Interviewer: What is the target, and where does the antibody sit?

Designer: It is an HPr family phosphocarrier protein from Clostridia incertae sedis. The site is a helical surface where arginines lie beside a hydrophobic patch. The structures and binding effects here are a prediction model's presumably reasonable guesses, not measurements.

Interviewer: The target sequence is: MLKKTIVIRQEEGLSPRVAARLVRHAQSCACRLECAAPGGQISMKSLMGVLSLGLGCGESITLIADGEDEAAAMETMEALLTKEGEE

The starting antibody Fv is: VH: DVQLVESGGGLVQPGGSRKLSCAASGFTFSKYAMHWVRQAPEMGLEWVAYIEQGGSEKYYGDTVKGRFTISRDNPKNTLFLQMTSLRSEDTAMYYCARADDLDDTDIYYFSYWGQGTSVTVSS VL: NIMLTQSPSSLAVSAGERVTMSCKSTQSLYLSQLNKNALAWYQQKPGQSPKLLIYWASTRASGVPDRFTGSGSGTDFTLTINSVQPEDLAVYYCHQGFGLTTFGGGTKLEIK

Computed backbone of the complex, before any changes:
Amino acid sequence: MLKKTIVIRQEEGLSPRVAARLVRHAQSCACRLECAAPGGQISMKSLMGVLSLGLGCGESITLIADGEDEAAAMETMEALLTKEGEE
Amino acid sequence: DVQLVESGGGLVQPGGSRKLSCAASGFTFSKYAMHWVRQAPEMGLEWVAYIEQGGSEKYYGDTVKGRFTISRDNPKNTLFLQMTSLRSEDTAMYYCARADDLDDTDIYYFSYWGQGTSVTVSS
Amino acid sequence: NIMLTQSPSSLAVSAGERVTMSCKSTQSLYLSQLNKNALAWYQQKPGQSPKLLIYWASTRASGVPDRFTGSGSGTDFTLTINSVQPEDLAVYYCHQGFGLTTFGGGTKLEIK
């Protein structure tokens, strides 16, 4: 199990675009992916869950990855939260 | 005009391999994500694989994960699907489809489809 | 994954009649920031590739006749053909483009 707190650097925060990319990647992962943020724990594989977080740029999200591919999943989820429009 | 032309299908034995191609023309291929979608005889549509514009992100349906590999050659405007460990349930028409990203949301729909190439897995 | 369930699996009507068909999603497809639903409809005529009819649940794709209308929100969506023509003989699929893409099982429309 990996647990990491990440500062969101996407200028738009968890917009529909960013949420779509996060959910798409999370759904491709075998591990359990969850978020412990203000307002409670949610699955990163849930569209409504991720959109409900309402987090903006500069706010923090704590991710929990638990499973076979947890290290690769955490790395990619962090990249999606912190990198602007890169390829 | 936009065209997508699949090729490389045919008859193959169980456990065999086959590589499908999709030739693209009439648009800037490297600006679009691409998909493979298949349809078994008398059945519905099943999404198979996705590849991002630059080729760095790839996702697969659960039924093909670990056995199929999507790739693209942007200079040659060509999409590929490498299939291995083929099973009878992989028998289908295989379509390539262009992903159109609406309003820059990374939410996409398929405006253009090829005519498909048939793969039959039979012993 | 988001699952889409279509009903009925098939139906037959006479030309000129009104047809409705349903698509239900296991998760809401409503995007409140955009006030839009991430659902599309495709038509597949016999022996042909699928063709996009409707996107954003209710927007007709270019060249699609006015008789095709998409509606619904959240988890429940409807495709309506207001006056069915003989050339509308097809299987109709709903599709969601959010997350990992999935299709409904299809509704086969026959013309008596």

Numbering runs sequentially along each chain, without an antibody scheme. The first candidate is heavy Y108→S / light Q33→R. What happens?

Designer: Heavy Y108, in CDR-H3, grazes target R24, and light Q33, in CDR-L1, rests on target P16. Predicted affinity falls sharply, and the model cannot place the antibody reliably. Losing an aromatic ring or adding positive charge near the target's arginines could be responsible. The start remains the current lead.

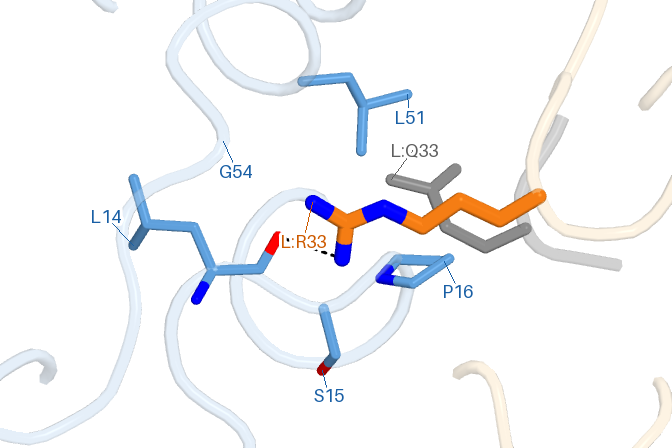
Light Q33→R near target P16 and L51, with the old side chain gray, the new one orange and target residues blue. In every panel, a dashed line is a polar contact in that particular model; the text follows the consensus of the predictions, so the two can differ.

Interviewer: What about light S28→G / F98→Q?

Designer: Light S28 lies against target M48, while light F98, in CDR-L3, covers target A19, A20, V23 and L47. Predicted affinity rises, making this the current lead. The glycine has no steady contact, and the glutamine keeps only L47. Elsewhere, some contacts go, but heavy Y50 and D106 gain interactions with target R24, and heavy I107 reaches target L47. Removing the bulky ring may let the heavy chain settle differently, though neither change is isolated.

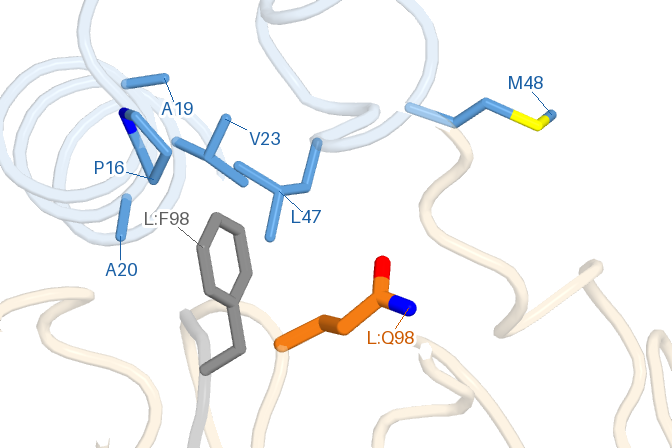
Light F98→Q with target A19, A20, V23 and L47.

Interviewer: And heavy T105→S?

Designer: This CDR-H3 threonine sits against target P16. The candidate is less likely to bind, by the model, and is set aside. Serine only brushes target P16, R17 and A20, suggesting that threonine's methyl group supplies useful packing.

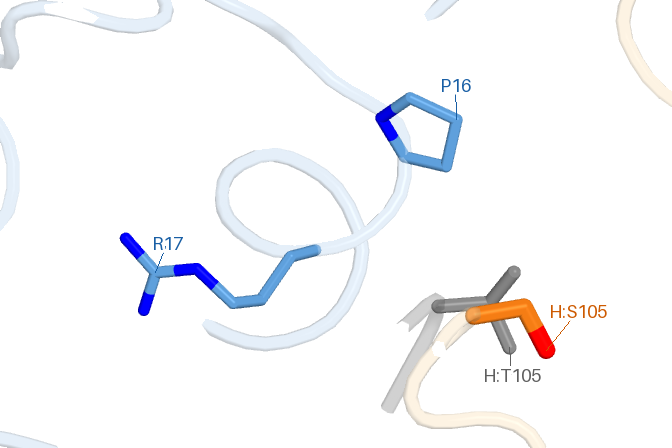
Heavy T105→S beside target P16 and R17.

Interviewer: How does heavy E57→S fare?

Designer: Heavy E57, in CDR-H2, forms a salt bridge with target R21. Predicted affinity drops steeply, so glutamate stays. No dependable pose emerges, plausibly because a short, neutral serine cannot replace that charge pairing.

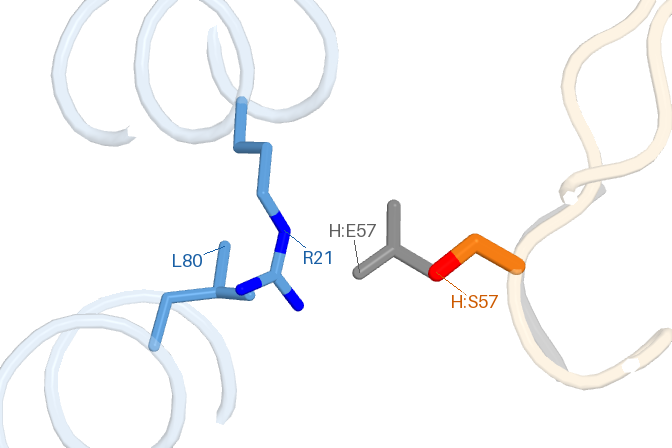
Heavy E57→S overlaid on the earlier pose, with target R21 and L80.

Interviewer: What does light G99→V / L100→K do?

Designer: In CDR-L3, light G99 skims target V23, R24 and Q27. Light L100 leans on target Q27 and S28, and its backbone hydrogen-bonds to that glutamine. By the model, the pair is far less likely to bind, and it is dropped. The binding arrangement is uncertain. Valine may crowd the helix, while lysine may bring unwelcome positive charge near target R24.

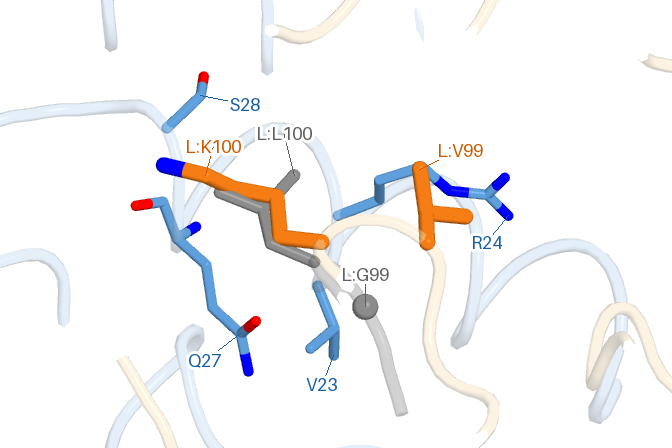
Light G99→V / L100→K overlaid on the earlier pose, with target V23, R24, Q27 and S28.

Interviewer: And heavy Y108→T / light G99→N?

Designer: Both original residues lightly touch target R24, and the glycine also borders target V23 and Q27. Predicted affinity falls a long way, leaving the current lead in place. Without a trustworthy pose, I can only suspect the lost ring, the added bulk at the glycine, or both.

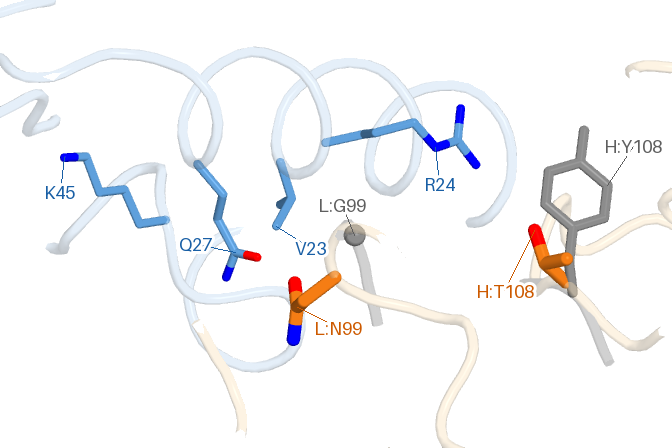
Heavy Y108→T / light G99→N with target V23, R24 and Q27.

Interviewer: What about light G99→L alone?

Designer: It replaces that same glycine beside target V23, R24 and Q27. The model makes binding much less likely, so it is not kept. There is no reliable pose, and here a single change is responsible. There may simply be no room for leucine against the helix.

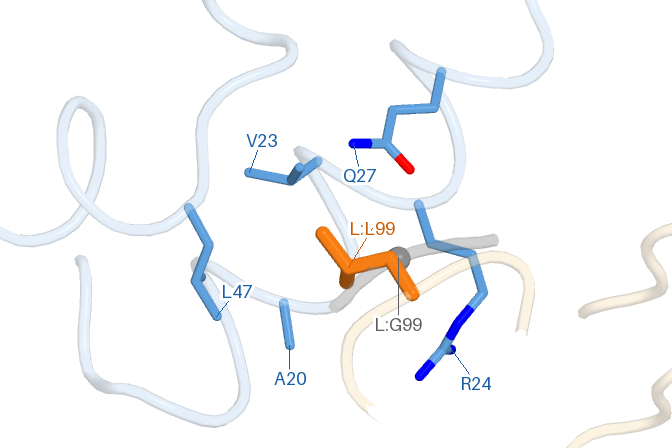
Light G99→L among target A20, V23, R24, Q27 and L47.

Interviewer: What comes of heavy D106→W / light L31→I?

Designer: Heavy D106 rests on target R17 and holds target R24 through a salt bridge and a backbone hydrogen bond. Light L31 lies on target L47, M48 and L51. Predicted affinity is essentially unchanged, and the current lead stands. Tryptophan spreads over target P16, A20, L47 and L51, while isoleucine only grazes the two leucines. New hydrophobic packing may offset the lost polar bonds and looser light-chain contact.

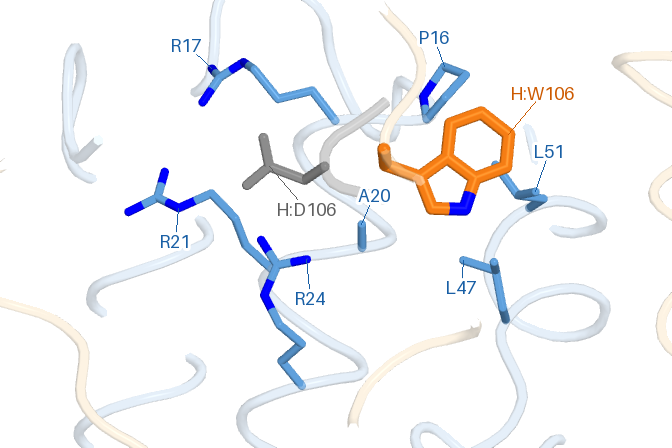
Heavy D106→W with target P16, R17, A20, R24, L47 and L51.

Interviewer: And heavy Q53→E / A99→G?

Designer: These sit in CDR-H2 and CDR-H3, and neither touches the target steadily. The candidate is more likely to bind, by the model, and both changes carry forward. The new residues make no steady contact either, so contacts do not explain the gain. Longer-range attraction to the arginines or an altered loop shape is possible.

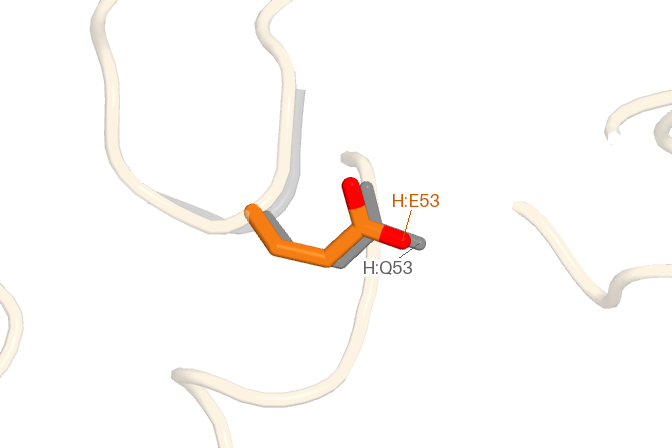
Heavy Q53→E, with no target residue close enough to draw.

Interviewer: How about light Q98→I / G99→H?

Designer: Light Q98 now meets target L47 and hydrogen-bonds through its backbone to target Q27, while light G99 still skims the helix. Predicted affinity falls heavily, and neither change is kept. The model finds no convincing placement. Histidine could crowd the helix, although isoleucine's share is unknown.

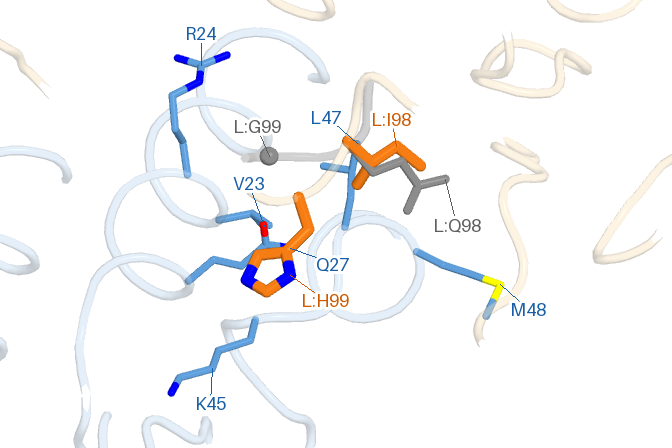
Light Q98→I / G99→H overlaid on the earlier pose, with target V23, R24, Q27 and L47.

Interviewer: What happens with light T101→D?

Designer: This CDR-L3 threonine has no lasting target contact. Predicted affinity rises, and the candidate becomes the current lead. Aspartate also stays off the target, but the light G99 backbone gains a hydrogen bond to target R24. That arginine loses its hydrogen bond with heavy Y50 and its salt bridge with heavy D106, and heavy Y59 loses its hydrogen bond to target H25. The benefit seems indirect, perhaps through charge or loop positioning.

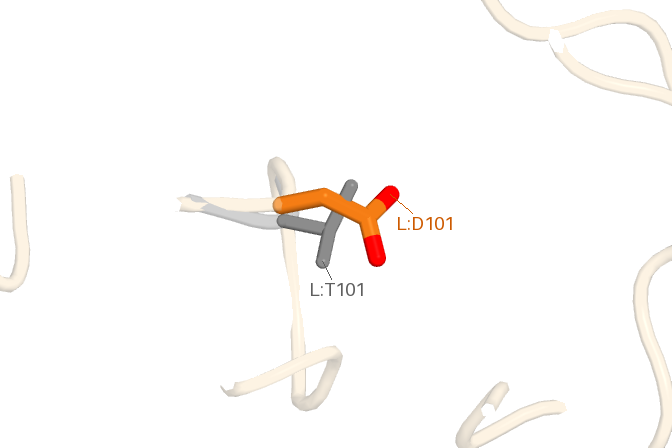
Light T101→D, with no target residue near enough to show.

Interviewer: And light L34→R / G99→D?

Designer: Light L34, in CDR-L1, presses on target P16, and light G99 has that backbone bond to target R24. Binding becomes far less likely, by the model, so the pair is discarded. No clear pose forms. Aspartate might seem a natural partner for R24, but it may not fit, and the new arginine may suit the nonpolar proline poorly.

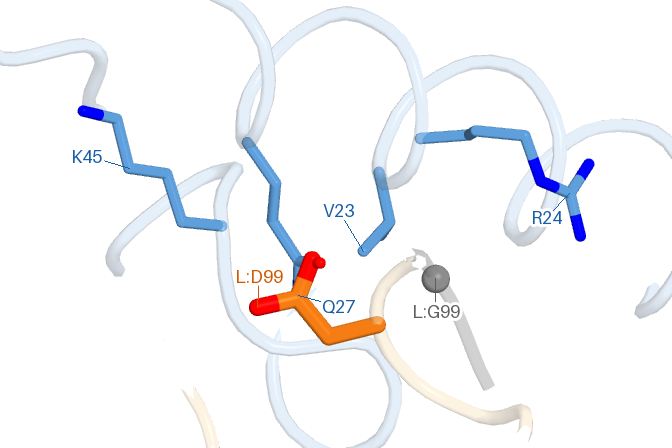
Light G99→D overlaid on the earlier pose, with target V23, R24 and Q27.

Interviewer: What does heavy D106→E do?

Designer: The aspartate now lies against target R17, forms a salt bridge with target R21 and bonds through its backbone to target R24. Predicted affinity falls, so aspartate stays. Glutamate forms salt bridges with R17 and R24 instead, while light G99 loses its bond to R24. The longer side chain may rearrange the arginines unfavorably, despite carrying the same charge.

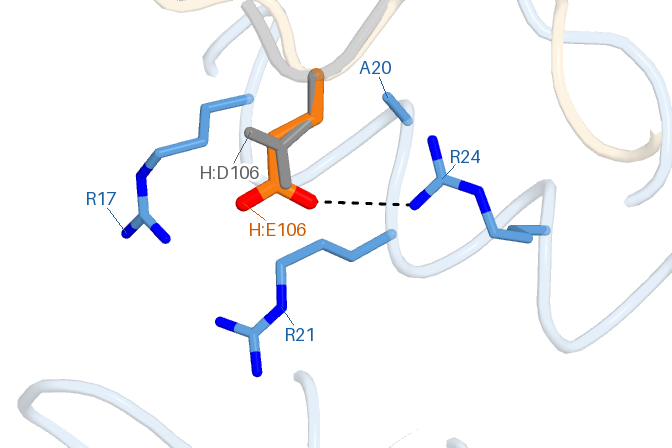
Heavy D106→E among target R17, A20, R21 and R24.

Interviewer: And light G99→A?

Designer: In the current lead, this glycine's backbone bonds to target R24. There is a large fall in predicted affinity, and glycine is retained. Alanine nestles against target V23 and Q27, but the backbone bond disappears, as does heavy Y108's packing against R24. Even a methyl group appears to disturb the fit, through crowding or by restricting the backbone's shape.

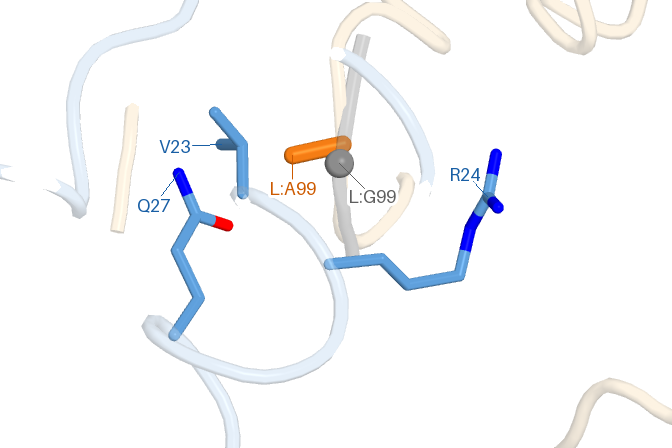
Light G99→A beside target V23, R24 and Q27.

Interviewer: How does heavy Y109→E / light Q33→Y fare?

Designer: Heavy Y109, in CDR-H3, has no steady target contact, and light Q33 just reaches target L51. The model rates this candidate much less likely to bind, and it goes no further. Its placement is unresolved. Heavy Y109 might support the loop, or the new light-chain tyrosine might be too bulky.

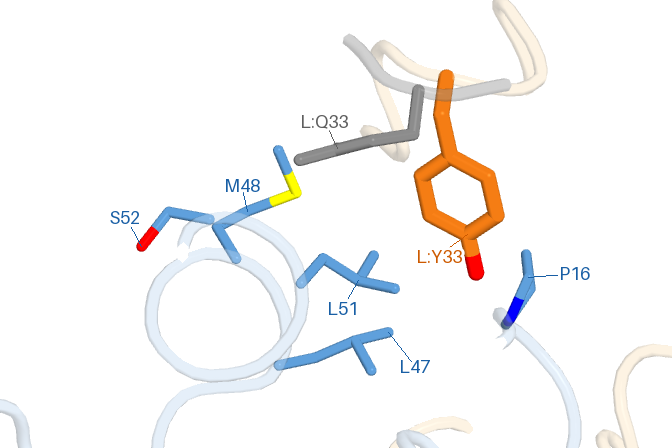
Light Q33→Y with target P16, L47, M48, L51 and S52.

Interviewer: What about heavy Y50→F / light G99→S?

Designer: Both meet target R24, heavy Y50 by packing from CDR-H2 and light G99 through its backbone. Predicted affinity plunges, so the current lead holds. No credible pose appears. Given the alanine result, serine could be enough to explain this, and the tyrosine hydroxyl's value remains unknown.

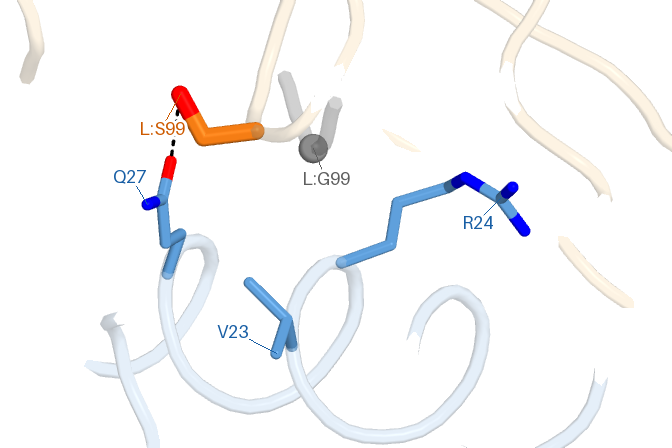
Light G99→S with target V23, R24 and Q27.

Interviewer: And light Q98→M?

Designer: The glutamine rests against target L47. Predicted affinity rises, and the change is kept. Methionine reaches both target L47 and M48, and light L100 gains packing against target R24, although light L31 leaves target L51 and light G99 loses its backbone bond. A flexible, nonpolar side chain probably suits this hydrophobic patch better than an amide.

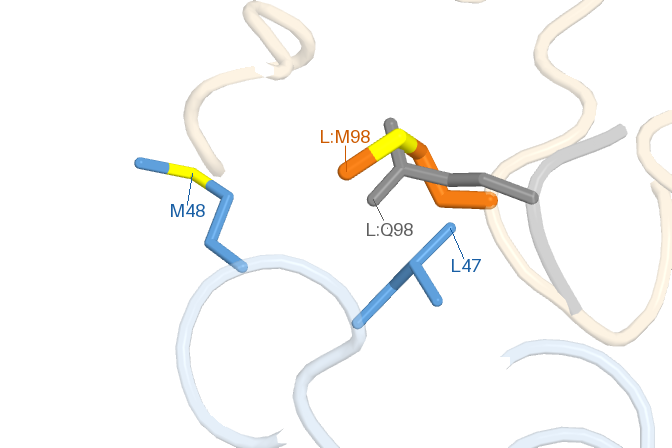
Light Q98→M beside target L47 and M48.

Interviewer: Which design is best overall?

Designer: That one, which differs from the start by heavy Q53→E / A99→G and light S28→G / F98→M / T101→D. Its predicted affinity is far higher than the start's, and its interface is confidently modelled. Its sequence is: VH: DVQLVESGGGLVQPGGSRKLSCAASGFTFSKYAMHWVRQAPEMGLEWVAYIEEGGSEKYYGDTVKGRFTISRDNPKNTLFLQMTSLRSEDTAMYYCARGDDLDDTDIYYFSYWGQGTSVTVSS VL: NIMLTQSPSSLAVSAGERVTMSCKSTQGLYLSQLNKNALAWYQQKPGQSPKLLIYWASTRASGVPDRFTGSGSGTDFTLTINSVQPEDLAVYYCHQGMGLDTFGGGTKLEIK

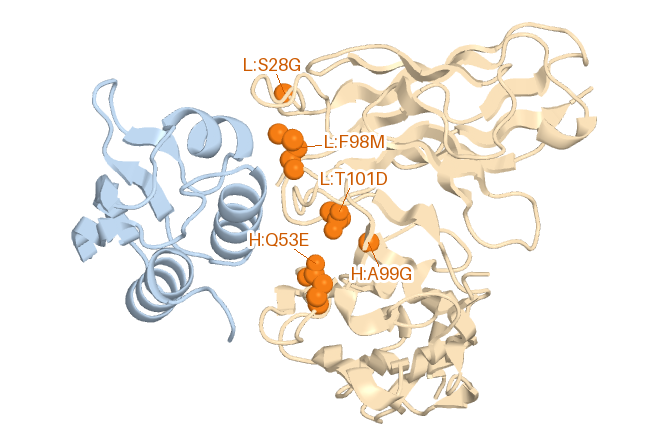
The final complex, with the target pale blue, the binder pale orange and side chains that differ from the start as orange spheres.

Interviewer: So what does this target want from a binder?

Designer: The predictions favor nonpolar packing on target L47 and M48, supplied by light M98 and L31, with heavy I107 also on L47. Heavy T105 and light L34 cover target P16. Heavy Y50, Y59 and Y108 and light L100 surround target R24, with L100 also holding target Q27.

They also favor acidic residues. At heavy 106, aspartate does better than glutamate among the target's arginines. Glutamate at heavy 57 does far better than serine, although its salt bridge is absent from the final pose, and aspartate at light 101 helps without touching the target.

Above all, they favor glycine at light 99. Every candidate replacing it loses much predicted affinity, including alanine and leucine alone. Its hydrogen bond comes and goes, so small size or backbone freedom probably matters more. The predictions argue against any side chain there and against trimming heavy T105. Added positive charge also looks risky, though it appears only alongside other changes.